# Fitting a minibinder to a DUF2730 family protein

An arginine stands out on the target, a DUF2730 family protein, bringing positive charge to a largely helical site rich in leucines and dotted with acidic side chains. A 79-residue minibinder meets this surface with two helices and the loop between them.

Target sequence: MSIEDLRWGVGLLQWLVMGAIALYAHLMGRNAANAAEVAALRQQLAALEEHVRHLPDQELVHDLAGDVKAVKATLDALREALVPLTTTVDRINNYLLNNK

Starting binder: SLAEEFLKRQIEIHKAGGEFNARTLARIERRLEAHPGVSPEVIELVKEATALNEKVSSNIVRNIEEMLEEVRRAEAAAQ

Folding the sequences together gives this model.
């Protein structure tokens, strides 16, 4: 086995590592953009909730406050569901790089 | 595969959640529009939230669908 064969193998591995880093950075960028959009929606829901609390009809307030709370809870659940997606992609990427 | 089934399930969850939120925001808007004491500012806030929910939901679902395609390609290449 020549020194040039070893250098070729190291170069190929380095390219695979750089590819994995680029994929990870791309996926992290997607997650950051989604988080910003979810935060903007949460802010809109908070503004809506505050205005609903000051409506004059008490039964309307109670009913709509429940609906706003349900939307906020569903949004938070969807956000929490996004966390495992990053972990799953990391596992697939590590498997492909480390197992052949 | 497990990864493929997991991502398919996530697509269903996010579609269902986005649709629930869309229906609930529409209900809120209808109740507000039917009530005579509600200011146009509040109704505009609901409309803005509805539009943002549609954008957020479709962006999240599209991103998960792209991840599913990437997984399918990787699994096909590993055969």

All structures and binding effects here are computed predictions, not measurements. Each mutant carries replacements in the binder and is compared with the baseline, the best design so far, which changes only when a mutant improves on it.

## Helix 1 and the target's aspartates

Categorise Arg31Tyr with Glu66Gln: affinity-enhancing, affinity-reducing, or affinity-neutral?

Prediction: Affinity-reducing. Binder Arg31 lies against target Leu60 and Leu64 and forms a salt bridge with target Asp63. Tyrosine keeps only Leu64, and binder Arg27 also loses its bridge to that aspartate. On helix 2, Gln66 trades a salt bridge with target Arg30 for a hydrogen bond. Lost charge pairing at either place could be responsible.

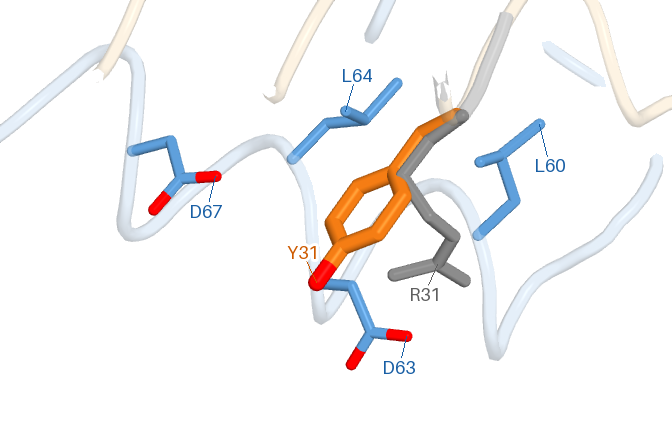
Arg31Tyr near target Leu60, Asp63 and Leu64, with the old side chain gray, the new one orange and target residues blue. Only one of the repeated predictions is pictured each time, with dashes for its possible hydrogen bonds; the text follows the consensus of the predictions, so the two can differ.

Briefly: what do Phe20Leu and Val46Leu do to binding?

Prediction: They impair it. The Phe20 ring on helix 1 covers target Ala70 and Thr74, whereas leucine only grazes Thr74. Position 46 on helix 2 meets target Leu48 either way, making the missing ring the likelier cause.

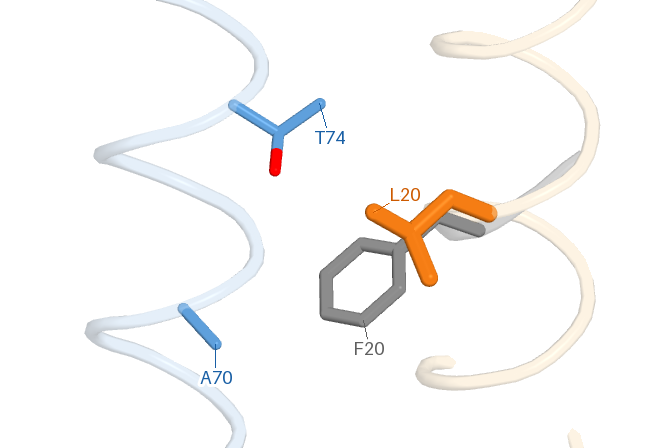
Phe20Leu beside target Ala70 and Thr74.

Could Arg31Leu cost the binder some of its grip?

Prediction: Yes, the grip loosens. Leucine cannot reproduce arginine's salt bridge with target Asp63. That is a plausible reason, but the mutant cannot be placed reliably, so its contacts are unknown.

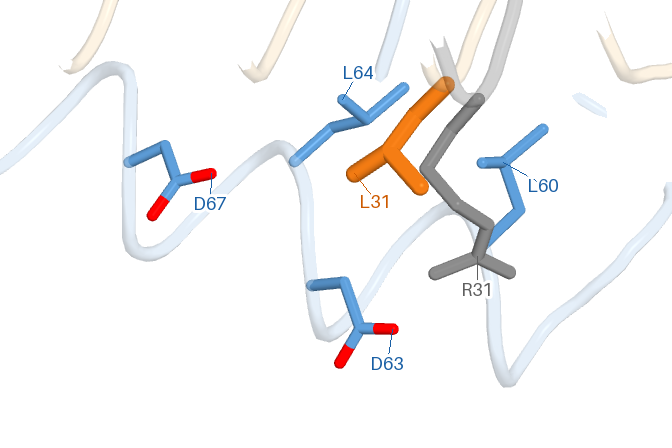
Arg31Leu with target Leu60, Asp63 and Leu64.

Does binding rise after Arg31Ile and His35Tyr?

Prediction: No, it falls. In the binder's loop, Tyr35 preserves histidine's hydrogen bond to target Asp57 and its contact with target Leu60. Ile31 retains only target Leu64, and both salt bridges to target Asp63 disappear, again suggesting that the charge matters.

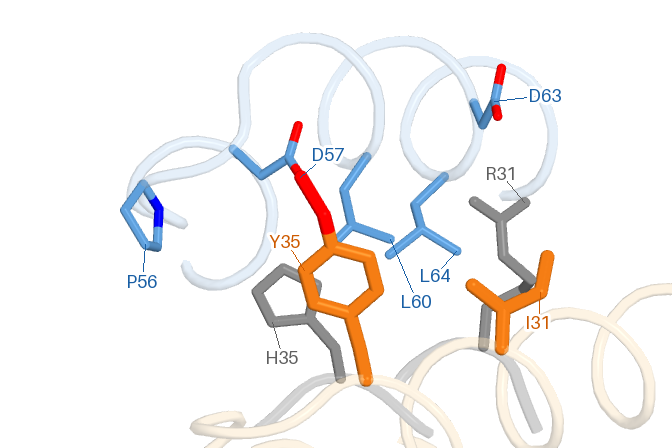
His35Tyr and Arg31Ile near target Asp57, Leu60, Asp63 and Leu64.

## Along the target's leucines

If I introduce Gly17Ala, does binding go down?

Prediction: Yes, it drops. Gly17 on helix 1 scarcely reaches target Thr74 and Leu78. Alanine rests against Leu78, but binder His14 loses target Leu82. Even a methyl group may be enough to disturb the neighbouring fit.

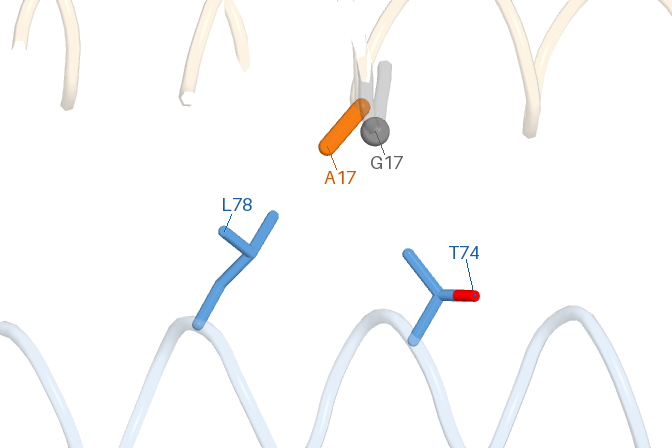
Gly17Ala beside target Thr74 and Leu78.

Is binding preserved, improved, or reduced following Asn53Val and Met67Tyr?

Prediction: Reduced. On helix 2, Val53 keeps asparagine's contact with target Leu41. Met67 only brushes the target, while tyrosine packs against its Leu27 and Val89 and hydrogen-bonds to its Asn93. These added contacts do not explain the decline.

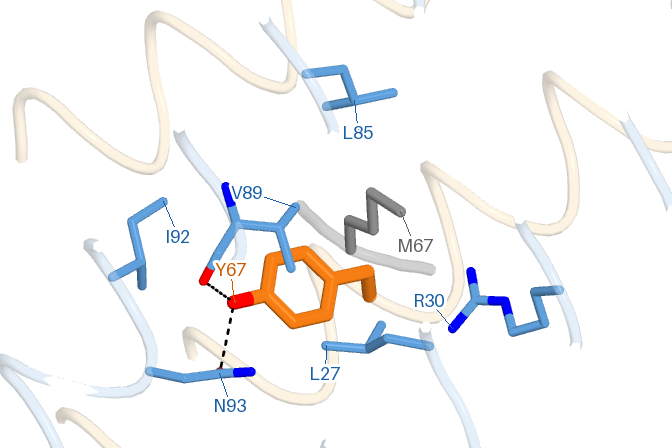
Met67Tyr among target Leu27, Val89 and Asn93.

Is Leu7Phe affinity-enhancing, affinity-reducing, or affinity-neutral?

Prediction: Affinity-enhancing. Leu7, early in helix 1, hardly meets target Leu85, but the larger ring reaches both Leu85 and Ile92. Burying more nonpolar surface probably outweighs the contact lost between binder Ile60 and target Leu82. Phe7 joins the baseline.

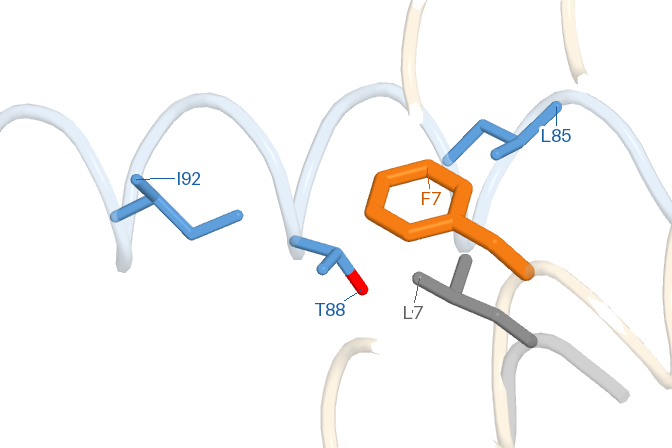
Leu7Phe beside target Leu85, Thr88 and Ile92.

Briefly: how do His14Phe and Asn63Asp affect binding?

Prediction: They improve it. On helix 1, Phe14 keeps histidine's contacts with target Leu78 and Leu82 and adds Ala81 and Leu85, a nonpolar patch suited to its ring. On helix 2, binder Asp63 retains the hydrogen bond to target Asn34 and gains a salt bridge with target Arg30. Either replacement could drive the gain, which comes despite lost hydrogen bonds to target Gln44 and His26. Both join the baseline.

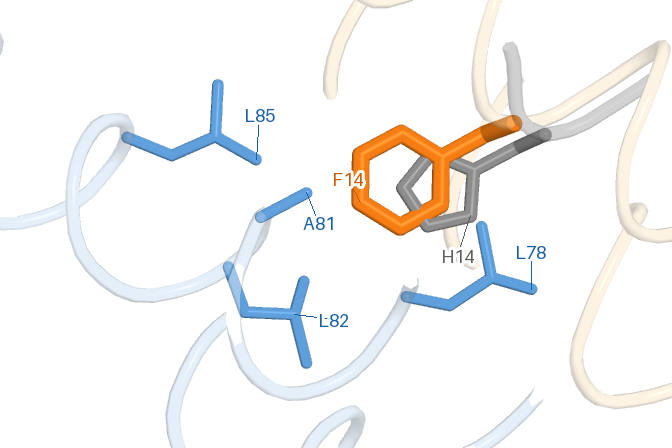
His14Phe among target Leu78, Ala81, Leu82 and Leu85.

## Charged and polar contacts on both helices

Could Arg27Ala with Arg31Asn weaken the binder's grip?

Prediction: Yes, the grip loosens greatly. In the baseline these helix 1 arginines pair with target Asp67 and Asp63, respectively. Ala27 makes no lasting contact, and Asn31 touches only target Leu64. Stripping both aspartates of their partners probably accounts for much of the loss.

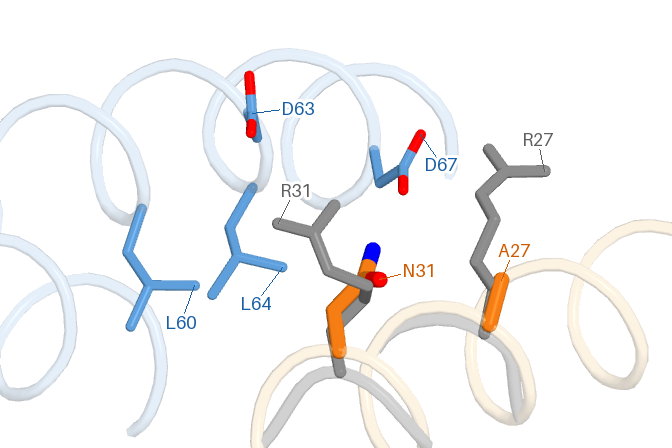
Arg31Asn and Arg27Ala near target Asp63, Leu64 and Asp67.

Does binding rise after Ile60His and Arg62Lys?

Prediction: No, it stays about flat. Ile60 on helix 2 sits against target Asn34 and Leu82, while histidine merely skims target Val38 and Leu82. Arg62 lies near the like charge of target Arg30, and lysine has no settled contact. Eased repulsion may offset poorer packing, though contacts also shift elsewhere. Neither replacement is kept.

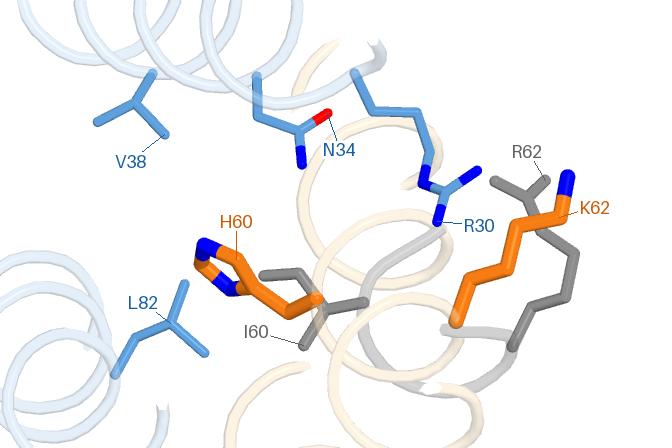
Ile60His and Arg62Lys near target Arg30, Asn34, Val38 and Leu82.

If I introduce Leu32Lys and Asp63Pro, does binding go down?

Prediction: Yes, it drops sharply. Lysine puts a charge where binder Leu32 meets target Leu64. Proline removes the carboxylate that engages target Arg30 and Asn34, and may distort helix 2. With no dependable model of this complex, these explanations remain tentative.

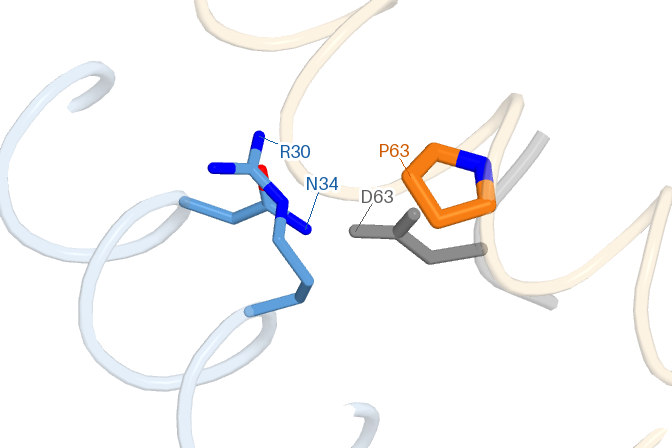
Asp63Pro, laid onto the baseline's pose, near target Arg30 and Asn34.

Is binding preserved, improved, or reduced following Asn53Lys?

Prediction: Greatly reduced. Both side chains touch target Leu41, so the local contact does not explain it. Elsewhere a hydrogen bond to target Gln44 returns, but binder Phe7, Leu45 and Met67 each lose a nonpolar partner. A long, charged side chain here may unsettle the wider fit.

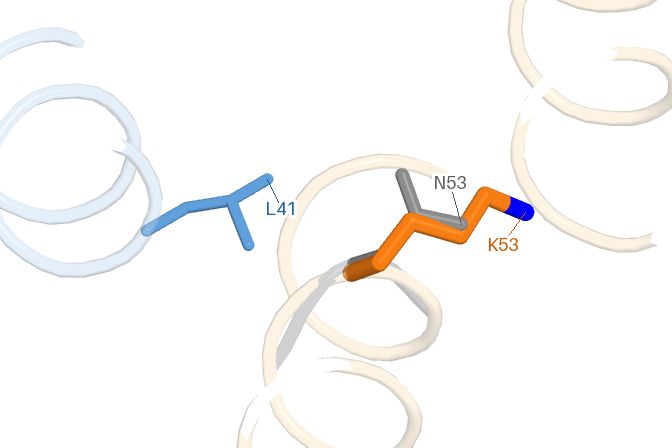
Asn53Lys beside target Leu41.

Categorise Asn59Pro: affinity-enhancing, affinity-reducing, or affinity-neutral?

Prediction: Strongly affinity-reducing. Asn59 hydrogen-bonds to target Glu37, whereas proline only grazes target Asn34. Proline also lacks the backbone hydrogen that a helix relies on, so it probably disrupts the middle of helix 2.

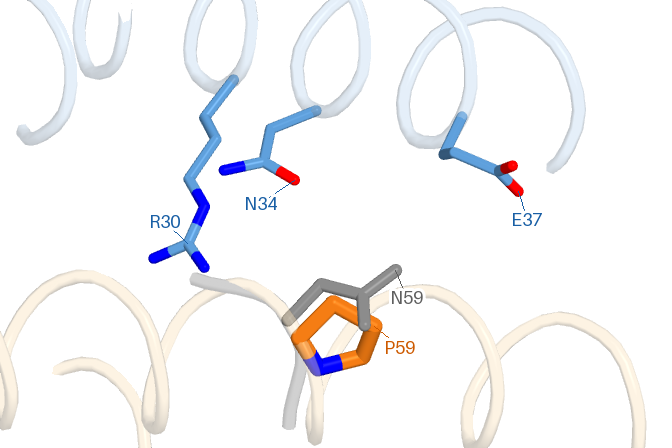
Asn59Pro near target Arg30, Asn34 and Glu37.

## Early helix 1 and the length of helix 2

Briefly: what do Gln10Phe and Glu48Ser do to binding?

Prediction: They impair it. Phe10 on helix 1 extends glutamine's contact with target Leu85 to Ala81 and Pro84. Ser48 on helix 2 hydrogen-bonds to target Gln44, which glutamate hardly reaches. The contacts look richer and leave the result unexplained.

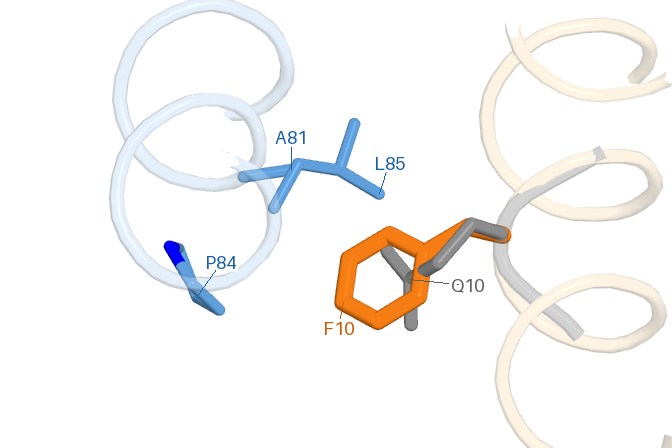
Gln10Phe beside target Ala81, Pro84 and Leu85.

Could Val42Leu with Asp63Asn cost the binder some grip?

Prediction: Yes, the grip loosens. Leu42, early in helix 2, keeps valine's contact with target His51 and adds target Leu55. Binder Asn63 hydrogen-bonds to target Arg30 and Asn34 but cannot form aspartate's salt bridge. The missing charge is a reasonable suspect, although binder Phe14 also loses target Leu85.

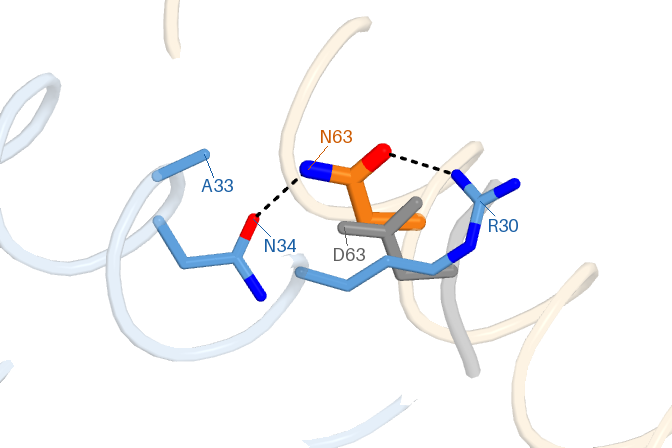
Asp63Asn near target Arg30, Ala33 and Asn34.

Does binding rise after Phe7Leu and Leu45Arg?

Prediction: Yes, it rises. Arg45 on helix 2 exchanges leucine's packing against target Leu48 and His51 for a hydrogen bond to His51. Restored Leu7 keeps target Thr88 but gives up Leu85 and Ile92, while binder Met67, Val71 and Ala74 gain target Leu85, Ile92 and Tyr95, respectively. Since Leu7Phe alone is favorable in the starting design, Arg45 is the likelier source of the gain, but it is not tested separately. Both replacements enter the baseline.

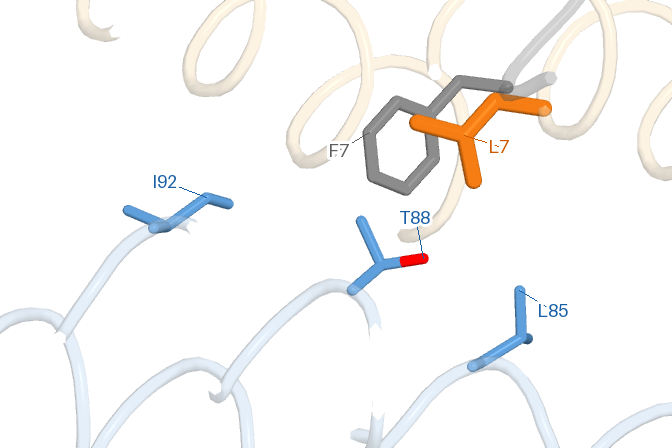
Phe7Leu beside target Leu85, Thr88 and Ile92.

If I introduce Asp63Ala and Glu66Met, does binding go down?

Prediction: Yes, it drops steeply. Binder Ala63 still touches target Arg30 but loses the salt bridge, along with the hydrogen bond to target Asn34. Met66 rests against target His26 and Arg30, giving up glutamate's hydrogen bond to His26 and its contact with target Leu27. Nonpolar contact seems a poor substitute on this polar patch.

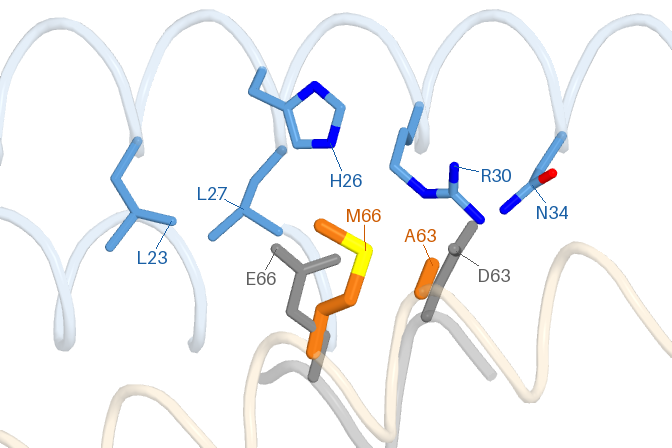
Glu66Met and Asp63Ala near target His26, Leu27, Arg30 and Asn34.

Is binding preserved, improved, or reduced following Val38Lys and Leu52Ile?

Prediction: Roughly preserved. Val38 in the binder's loop only brushes target Leu55 and Leu60, so little seems lost when lysine makes no stable contact. On helix 2, Ile52 keeps target Leu41 and swaps target Ala40 for Gln44, a conservative change. The baseline stands.

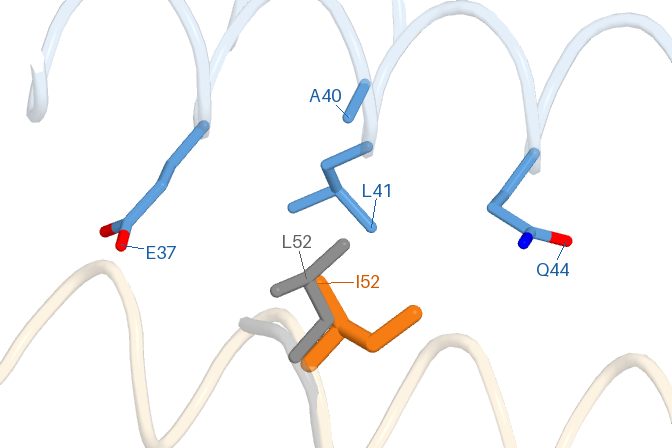
Leu52Ile among target Ala40, Leu41 and Gln44.

## The whole interface

The best design overall is the mutant made by Phe7Leu and Leu45Arg. With position 7 back to leucine, it differs from the start by His14Phe, Leu45Arg and Asn63Asp, and it is predicted to bind far better.

Final binder: SLAEEFLKRQIEIFKAGGEFNARTLARIERRLEAHPGVSPEVIERVKEATALNEKVSSNIVRDIEEMLEEVRRAEAAAQ

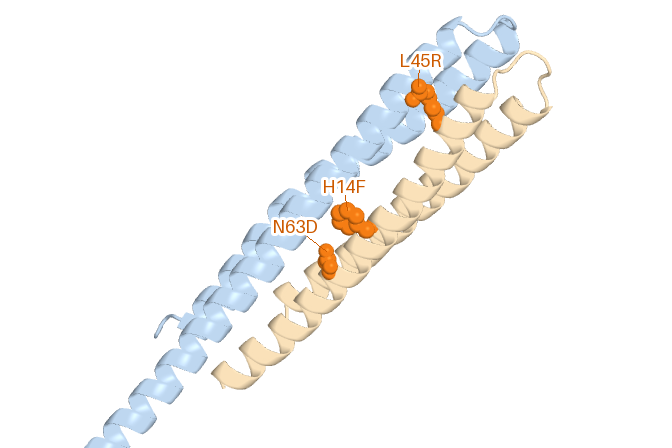
The final complex, target pale blue and binder pale orange, with the side chains that differ from the start as orange spheres.

The predictions favor a binder that matches the target's charges: arginines at binder positions 27 and 31 facing target Asp63 and Asp67, and aspartate at binder position 63 facing target Arg30 and Asn34. They also favor phenylalanine at 14 over the patch around target Leu78 and Leu82, and at 20 against target Ala70 and Thr74. Hydrogen-bonding side chains appear to suit the target's histidines, with binder Arg45 at His51 and binder Glu66 at His26. Most of these preferences rest on paired replacements, so individual shares remain uncertain.

The predictions argue against proline within helix 2, removing the paired charges, enlarging binder Gly17, and placing lysine at binder position 53. Extra contacts alone are an unreliable guide, since several mutants gain them and are still predicted to bind less well.